Target: probable Brix domain-containing ribosomal biogenesis protein from Methanohalophilus.

Target sequence: MLISSSRSPSPPTRTLCKYLASFFNCEYVTRGKSGLEDILYGMDAETLLIVGQYHGNPASMTFLDSEGQQQLSIWMNVVFYDKPKKSSSKDSMPSIKGSGKLAGFLADLLPEGNNNSRCSIQVADDLMSFYCNGNNLFNLKIKGFKTTDD

Starting minibinder sequence: SLGFSEEDMEAALERKARQMGLDPVQMRYMRALFIQHAEAMAEAGGEAGRREVNDMIIEETEEVNEELDRMGISIFDPDVMLEQLKEVLAELQ

The two are predicted to dock like this:
């Protein structure tokens, strides 16, 4: 998975991108002078995550496939509690936990996590909570989401 | 003239809306943004003109988002919306 943002990201939007990249052990590519088509063309990953903003605050996460088609869109507010530590090459990918519709879609889109990972995402349709070592790092208060199913 | 029928446009927009999971209100706004994009692209002069059209669509989407937010409806990411509109236009051409 590759992470980037909408153009001209605010400081908290950049912070969320960095937190997500660290949490998922994936690359964050800044928007500099690149358009979305340029990012997609050069992308080696199967999924591009775009963090969007509204009035200077992180407000959305949109998952695109390698062809640029939207797969999942989430609108949310972010609450930061603690900073994710740098991942090591020995760390397992985070596990996705939860039984709702959003949890199922996220599990299908994201790399499979190891159940022995020290990091997990607890997913409900109204809240995503990011944990490492039992510590809640940040939360997304979900206002809504749209999927490609059906 | 944009070079495609209204029927073909509506079919392509409906497919895109289903893919994006849009509700009827969001679909109505996406249709309006698409028409603006397609008309402006038909008049664009060169790469600089196309860049100006892209910037216009970003701004229009931000204005649409003010209306969506007031209605309690999920907003669009302007960069993602622009990419989706480009895909629809390419399909119709």
């Amino acid at each position: 998975m590759l992470i980037s943002s909408s153009r001209s990201p605010s400081p908290p939007t950049r912070t969320l991108c960095k937190y997500l990249a660290s949490f998922f052990n994936c690359e964050y590519v800044t928007r500099g002078k690149s358009g979305l088509e340029d990012i997609l063309y050069g992308m080696d990953a199967e999924t591009l995550l775009i963090v969007g903003q509204y009035h200077g605050n992180p407000a959305s996460m949109t998952f695109l496939d390698s062809e640029g088609q939207q797969q999942l869109s989430i609108w949310m507010n972010v609450v930061f509690y603690d900073k994710p530590k740098k991942s090591s090459s020995k760390d397992s990918m985070p596990s996705i936990k939860g039984s709702g519709k959003l949890a199922g879609f996220l599990a299908d889109l994201l790399p499979e996590g190891n159940n022995n990972s020290r990091c997990s995402i607890q997913v409900a349709d109204d809240l995503m909570s990011f944990y490492c070592n039992g510590n809640n790092l940040f939360n997304l208060k979900i206002k809504g989401f749209k999927t490609t199913d059906d | 003239s944009l070079g495609f029928s209204e029927e073909d446009m509506e079919a392509a927009l409906e497919r895109k809306a289903r893919q994006m999971g849009l509700d009827p209100v969001q679909m109505r706004y996406m249709r309006a943004l698409f028409i603006q994009h397609a008309e402006a692209m038909a008049e664009a002069g060169g790469e600089a003109g196309r860049r100006e059209v892209n910037d216009m669509i970003i701004e229009e989407t931000e204005e649409v988002n003010e209306e969506l937010d007031r209605m309690g409806i999920s907003i669009f990411d302007p960069d993602v919306m622009l990419e989706q509109l480009k895909e629809v236009l390419a399909e119709l051409q």

All structures and outcomes here were computed, and none was confirmed by experiment.

## Step 1: Met20Ser

Binder Met20, in helix 1, lay against target Gln70. Benchmarked against the starting design, the Met20Ser variant ranked lower for predicted binding and was dropped. It had no reliable modelled position on the target, but serine may be too short to cover Gln70 as methionine did.

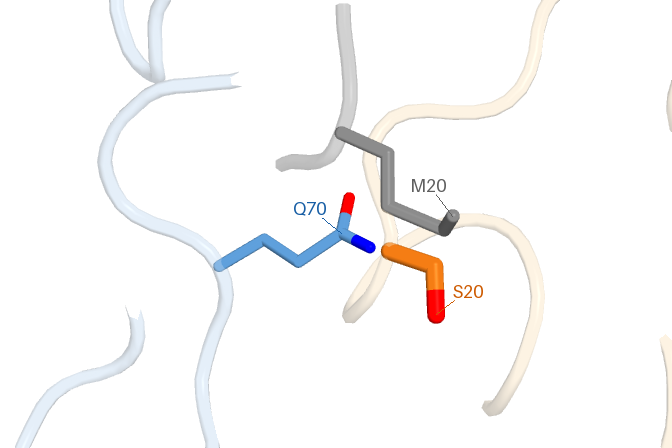
Met20Ser beside target Gln70, with the old side chain in gray, the new one in orange and the target in blue. The close-ups each come from a single predicted structure, whose polar contacts are dashed; some don't hold up in repeat predictions, and the text doesn't count them.

## Step 2: Ile75Pro

Binder Ile75, in the loop before helix 4, rested on target Tyr54 and hydrogen-bonded through its backbone to target Trp75. The Ile75Pro variant was predicted to lose affinity and was set aside. Its contacts were uncertain. Proline restricts the backbone and lacks an amide hydrogen, so it may have distorted the loop.

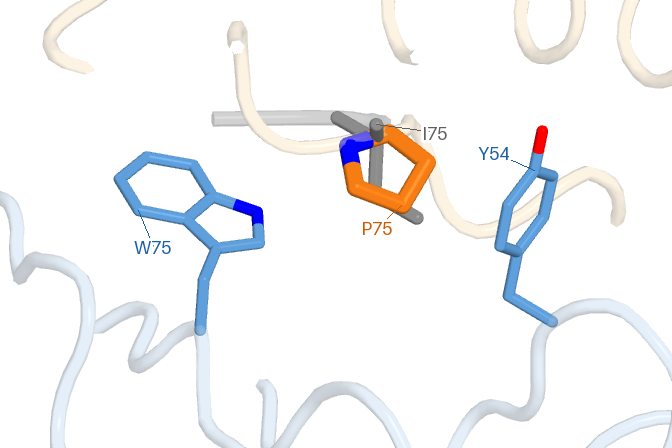
Ile75Pro with target Tyr54 and Trp75.

## Step 3: Gln26Phe

Binder Gln26, in helix 2, only grazed target Lys146. For Gln26Phe, the prediction was weakened binding relative to the current lead, still the starting design. No dependable complex emerged, and so faint an original contact did little to explain the result.

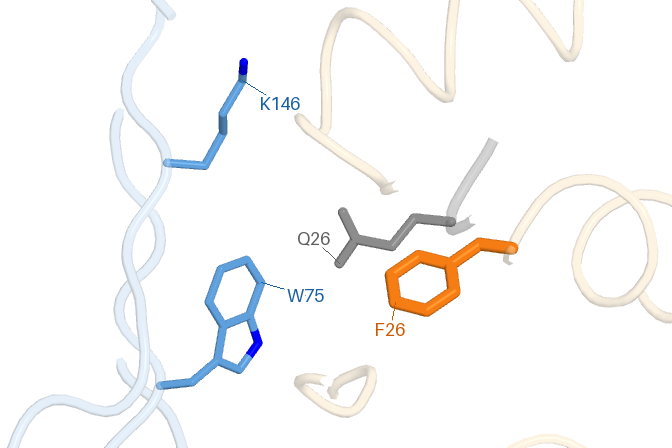
Gln26Phe with target Trp75 and Lys146.

## Step 4: Ile75Met

This edit put a longer, unbranched side chain at the binder loop position that met target Tyr54 and Trp75. Ile75Met was expected to lower affinity and was not kept. The variant could not be placed with confidence. Since methionine is also hydrophobic, isoleucine's compact, branched shape may have mattered more than oiliness alone.

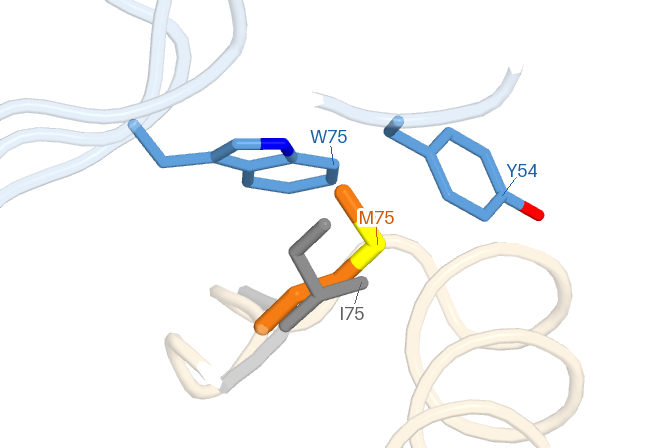
Ile75Met with target Tyr54 and Trp75.

## Step 5: Glu66Ala

Binder Glu66, in helix 3, hydrogen-bonded to target Tyr54 and His55 and also leaned on that tyrosine. The binder with Glu66Ala was predicted to bind less avidly than the current lead, which stayed in place. Its pose was unresolved, but alanine's methyl group cannot form those hydrogen bonds, a likely reason for the drop.

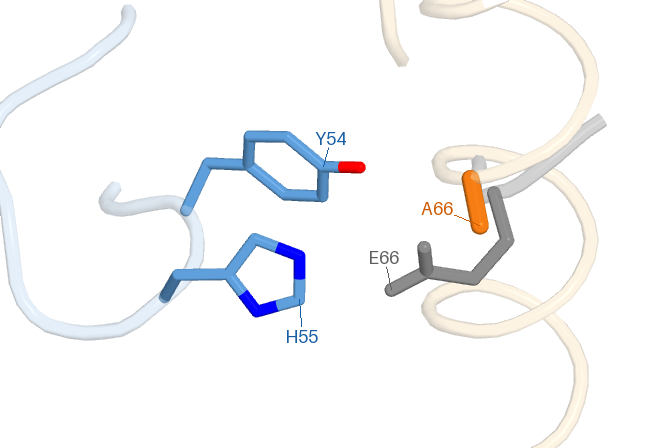
Glu66Ala with target Tyr54 and His55.

## Step 6: Asn54Asp

Binder Asn54, in helix 3, had no consistent contact with the target. Compared with the current lead, the Asn54Asp variant ranked higher for predicted binding and was carried forward. The aspartate just brushed target Arg7, while binder Glu87 came to rest on target Gly68. A negative charge near the arginine may have helped, although the contact was too light to settle the cause.

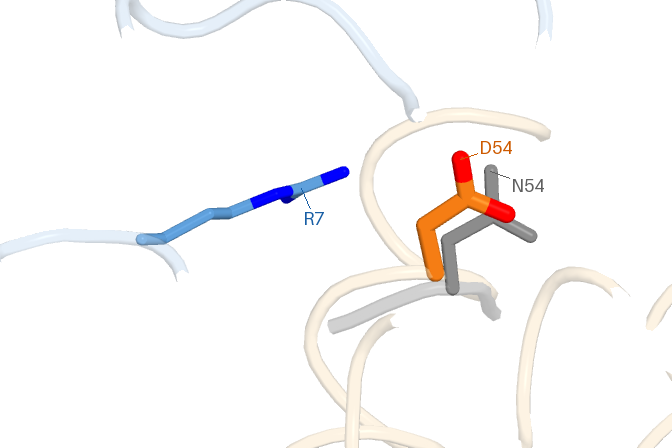
Asn54Asp with target Arg7.

## Step 7: Asp79Glu

Binder Asp79, in helix 4, formed salt bridges with target Arg7 and Arg31, hydrogen-bonded to the Arg7 backbone, and nestled against Ser6, Arg7 and Leu36. The Asp79Glu variant suffered a large loss of predicted affinity and was discarded. No trustworthy pose was obtained. Glutamate keeps the charge but adds a methylene, which suggests that this network depended on the carboxylate's exact reach.

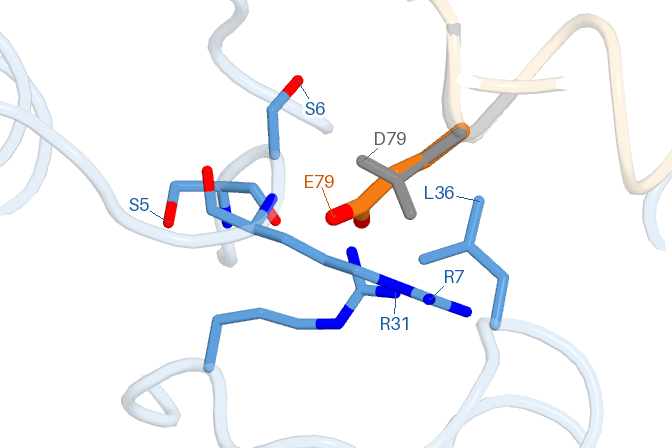
Asp79Glu laid onto the earlier design's pose, with target Ser6, Arg7, Arg31 and Leu36.

## Step 8: Asp77Ala

Binder Asp77, in the loop before helix 4, hydrogen-bonded to target Ser6. With Asp77Ala, computed binding was greatly weakened relative to the current lead, so the aspartate stayed. The new interface could not be modelled reliably. Removing the hydrogen bond probably contributed, and the loop may also have suffered, as aspartates often stabilize the start of a helix.

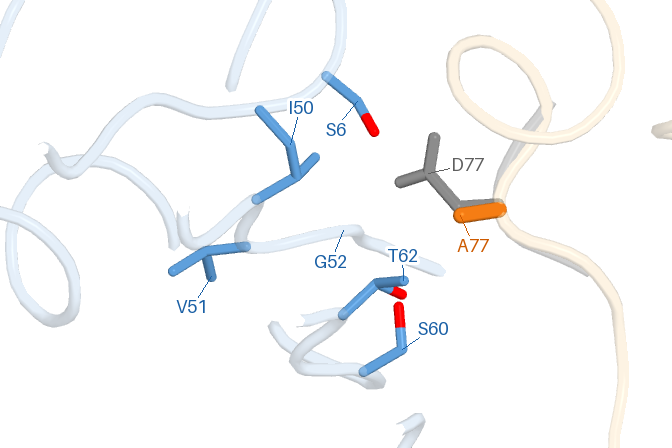
Asp77Ala laid onto the earlier design's pose, with target Ser6, Ile50, Ser60 and Thr62.

## Step 9: Met20Asn

In the current lead, binder Met20 still lay against target Gln70. Met20Asn was expected to lower affinity sharply and was not kept. The variant's placement was uncertain. Asparagine, like serine, is shorter and more polar than methionine, so both results pointed to a need for a long, nonpolar side chain here.

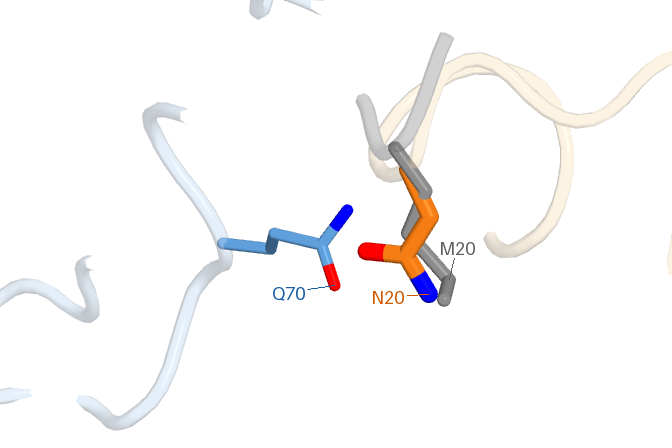
Met20Asn with target Gln70.

## Step 10: Ile75Pro

Proline was tried again, now alongside Asn54Asp. Here binder Ile75 touched target Tyr54 but showed no backbone hydrogen bond to Trp75. The binder with Ile75Pro was predicted to bind less avidly than the current lead and was dropped. Its pose again remained unclear. Poorer packing or an altered loop shape would fit both proline results better than loss of that bond alone.

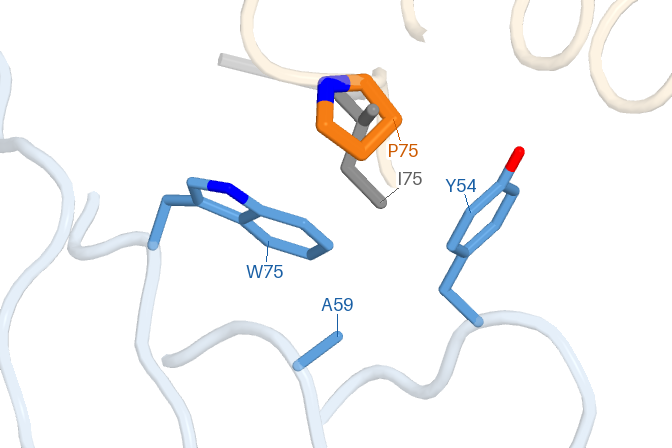
Ile75Pro with target Tyr54, Ala59 and Trp75.

## Step 11: Glu83Leu

Binder Glu83, in helix 4, sat against target Leu36 and Leu40, close to the like charge of target Glu37. Benchmarked against the current lead, the Glu83Leu variant ranked far higher for predicted binding and replaced it. Leucine packed against all three residues. Elsewhere, binder Gln19 gained a hydrogen bond to the target Gln70 backbone, and binder Glu87 lost its packing against target Gly68. The edit probably both relieved charge repulsion and gave the target's leucines a hydrophobic partner.

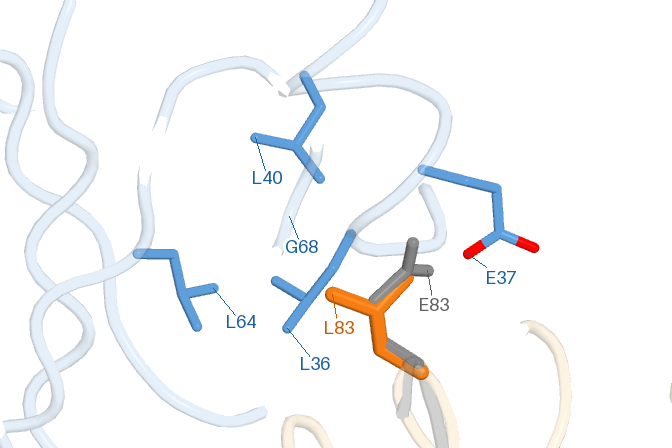
Glu83Leu with target Leu36, Glu37, Leu40, Leu64 and Gly68.

## Step 12: Glu87Leu

Binder Glu87, a turn further along helix 4, only skimmed target Glu67, Gly68 and Gln69. The Glu87Leu variant was predicted to lose a great deal of affinity and was set aside. It gave no dependable pose, and the glutamate's faint contacts did not account for so large a fall.

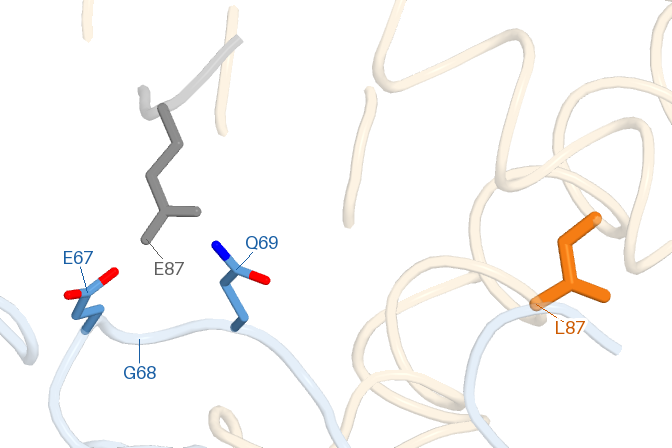
Glu87Leu laid onto the earlier design's pose, with target Glu67, Gly68 and Gln69.

## Step 13: Met27Arg

Binder Met27, in helix 2, made no lasting contact with the target. For Met27Arg, predicted binding improved relative to the current lead, and the edit was kept. The arginine formed a salt bridge with target Asp149, while the backbone of binder Met20 lost a hydrogen bond to target Gln70. The long, positive side chain probably helped by reaching an acidic partner that methionine could not use.

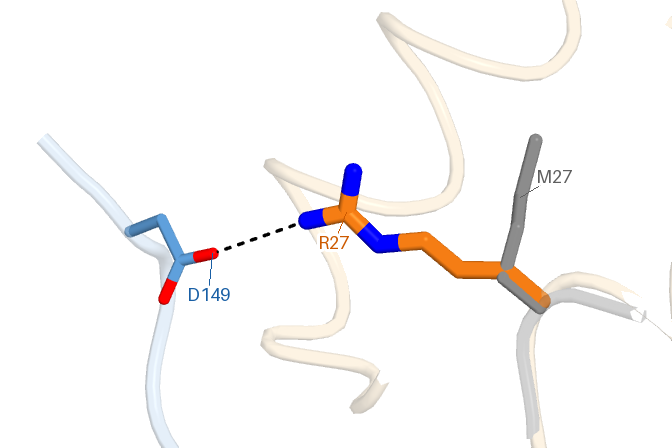
Met27Arg with target Asp149.

## Step 14: Glu87Leu

With Met27Arg in place, binder Glu87 hydrogen-bonded to target Gln69. In this background, Glu87Leu was expected to raise affinity and was carried forward. Leucine settled against target Gly68, where the absence of a side chain can leave room for close packing. Binder Lys86 gained packing against target Glu37, binder Asp54 came near that same negative charge, and binder Ile75 lost packing against target Trp75.

Only Met27Arg separated this variant from the one in step 12. Its salt bridge may have steadied the complex enough for leucine to be useful, but the contacts did not establish why the outcome reversed.

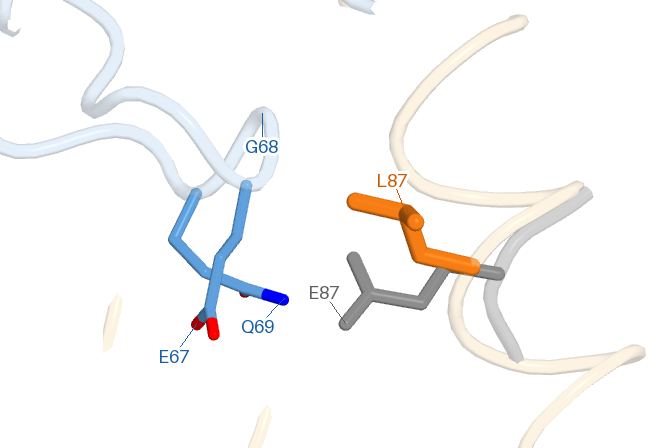
Glu87Leu with target Glu67, Gly68 and Gln69.

## Step 15: Gln26Phe

Binder Gln26, now next to Arg27, still made only glancing contact with target Lys146. The binder with Gln26Phe was predicted to bind less avidly than the current lead and was dropped. Phenylalanine found no steady partner, and the salt bridge from binder Arg27 to target Asp149 disappeared. That loss could not explain step 3, which preceded Arg27, so the bulky ring may also suit this position poorly in itself.

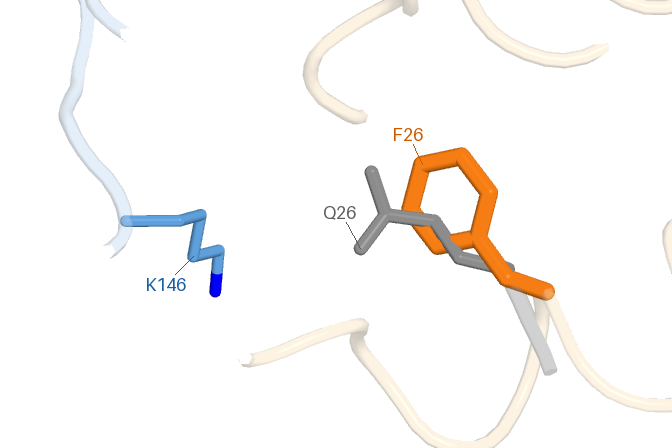
Gln26Phe with target Lys146.

## What the predictions favored

The best design came from step 14 and carried Met27Arg, Asn54Asp, Glu83Leu and Glu87Leu. It ranked far above the start for predicted binding, with a confidently modelled interface.

Final sequence: SLGFSEEDMEAALERKARQMGLDPVQRRYMRALFIQHAEAMAEAGGEAGRREVDDMIIEETEEVNEELDRMGISIFDPDVMLLQLKLVLAELQ

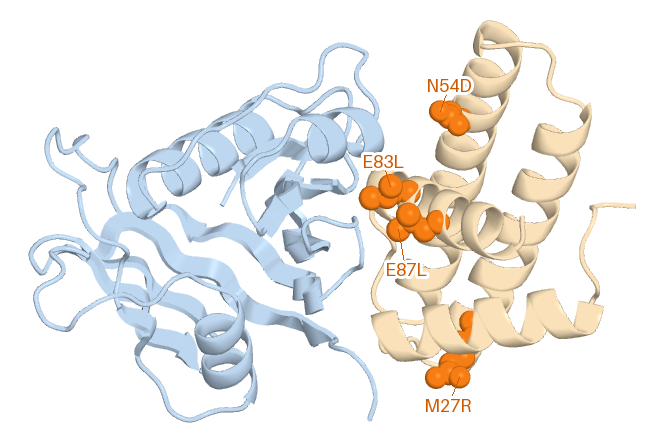
The whole final complex, with the target in pale blue, the binder in pale orange and side chains that differ from the start as orange spheres.

Among the binder's nonpolar positions, the predictions favored leucine at 83 against target Leu36 and Leu40, branched isoleucine at 75 against target Tyr54, and long methionine at 20 against target Gln70. Leucine at 87, against target Gly68, was favored only with Arg27 present.

Among its polar positions, they favored short aspartates at 79, for target Arg7 and Arg31, and at 77, for target Ser6. They also favored glutamate at 66 for target Tyr54 and His55, arginine at 27 for target Asp149, and aspartate at 54, though its role was less clear.

The predictions argued against an acid at binder position 83 beside target Glu37, a longer acid at 79, alanine at 66 or 77, short polar residues at 20, proline or methionine at 75, and phenylalanine at 26.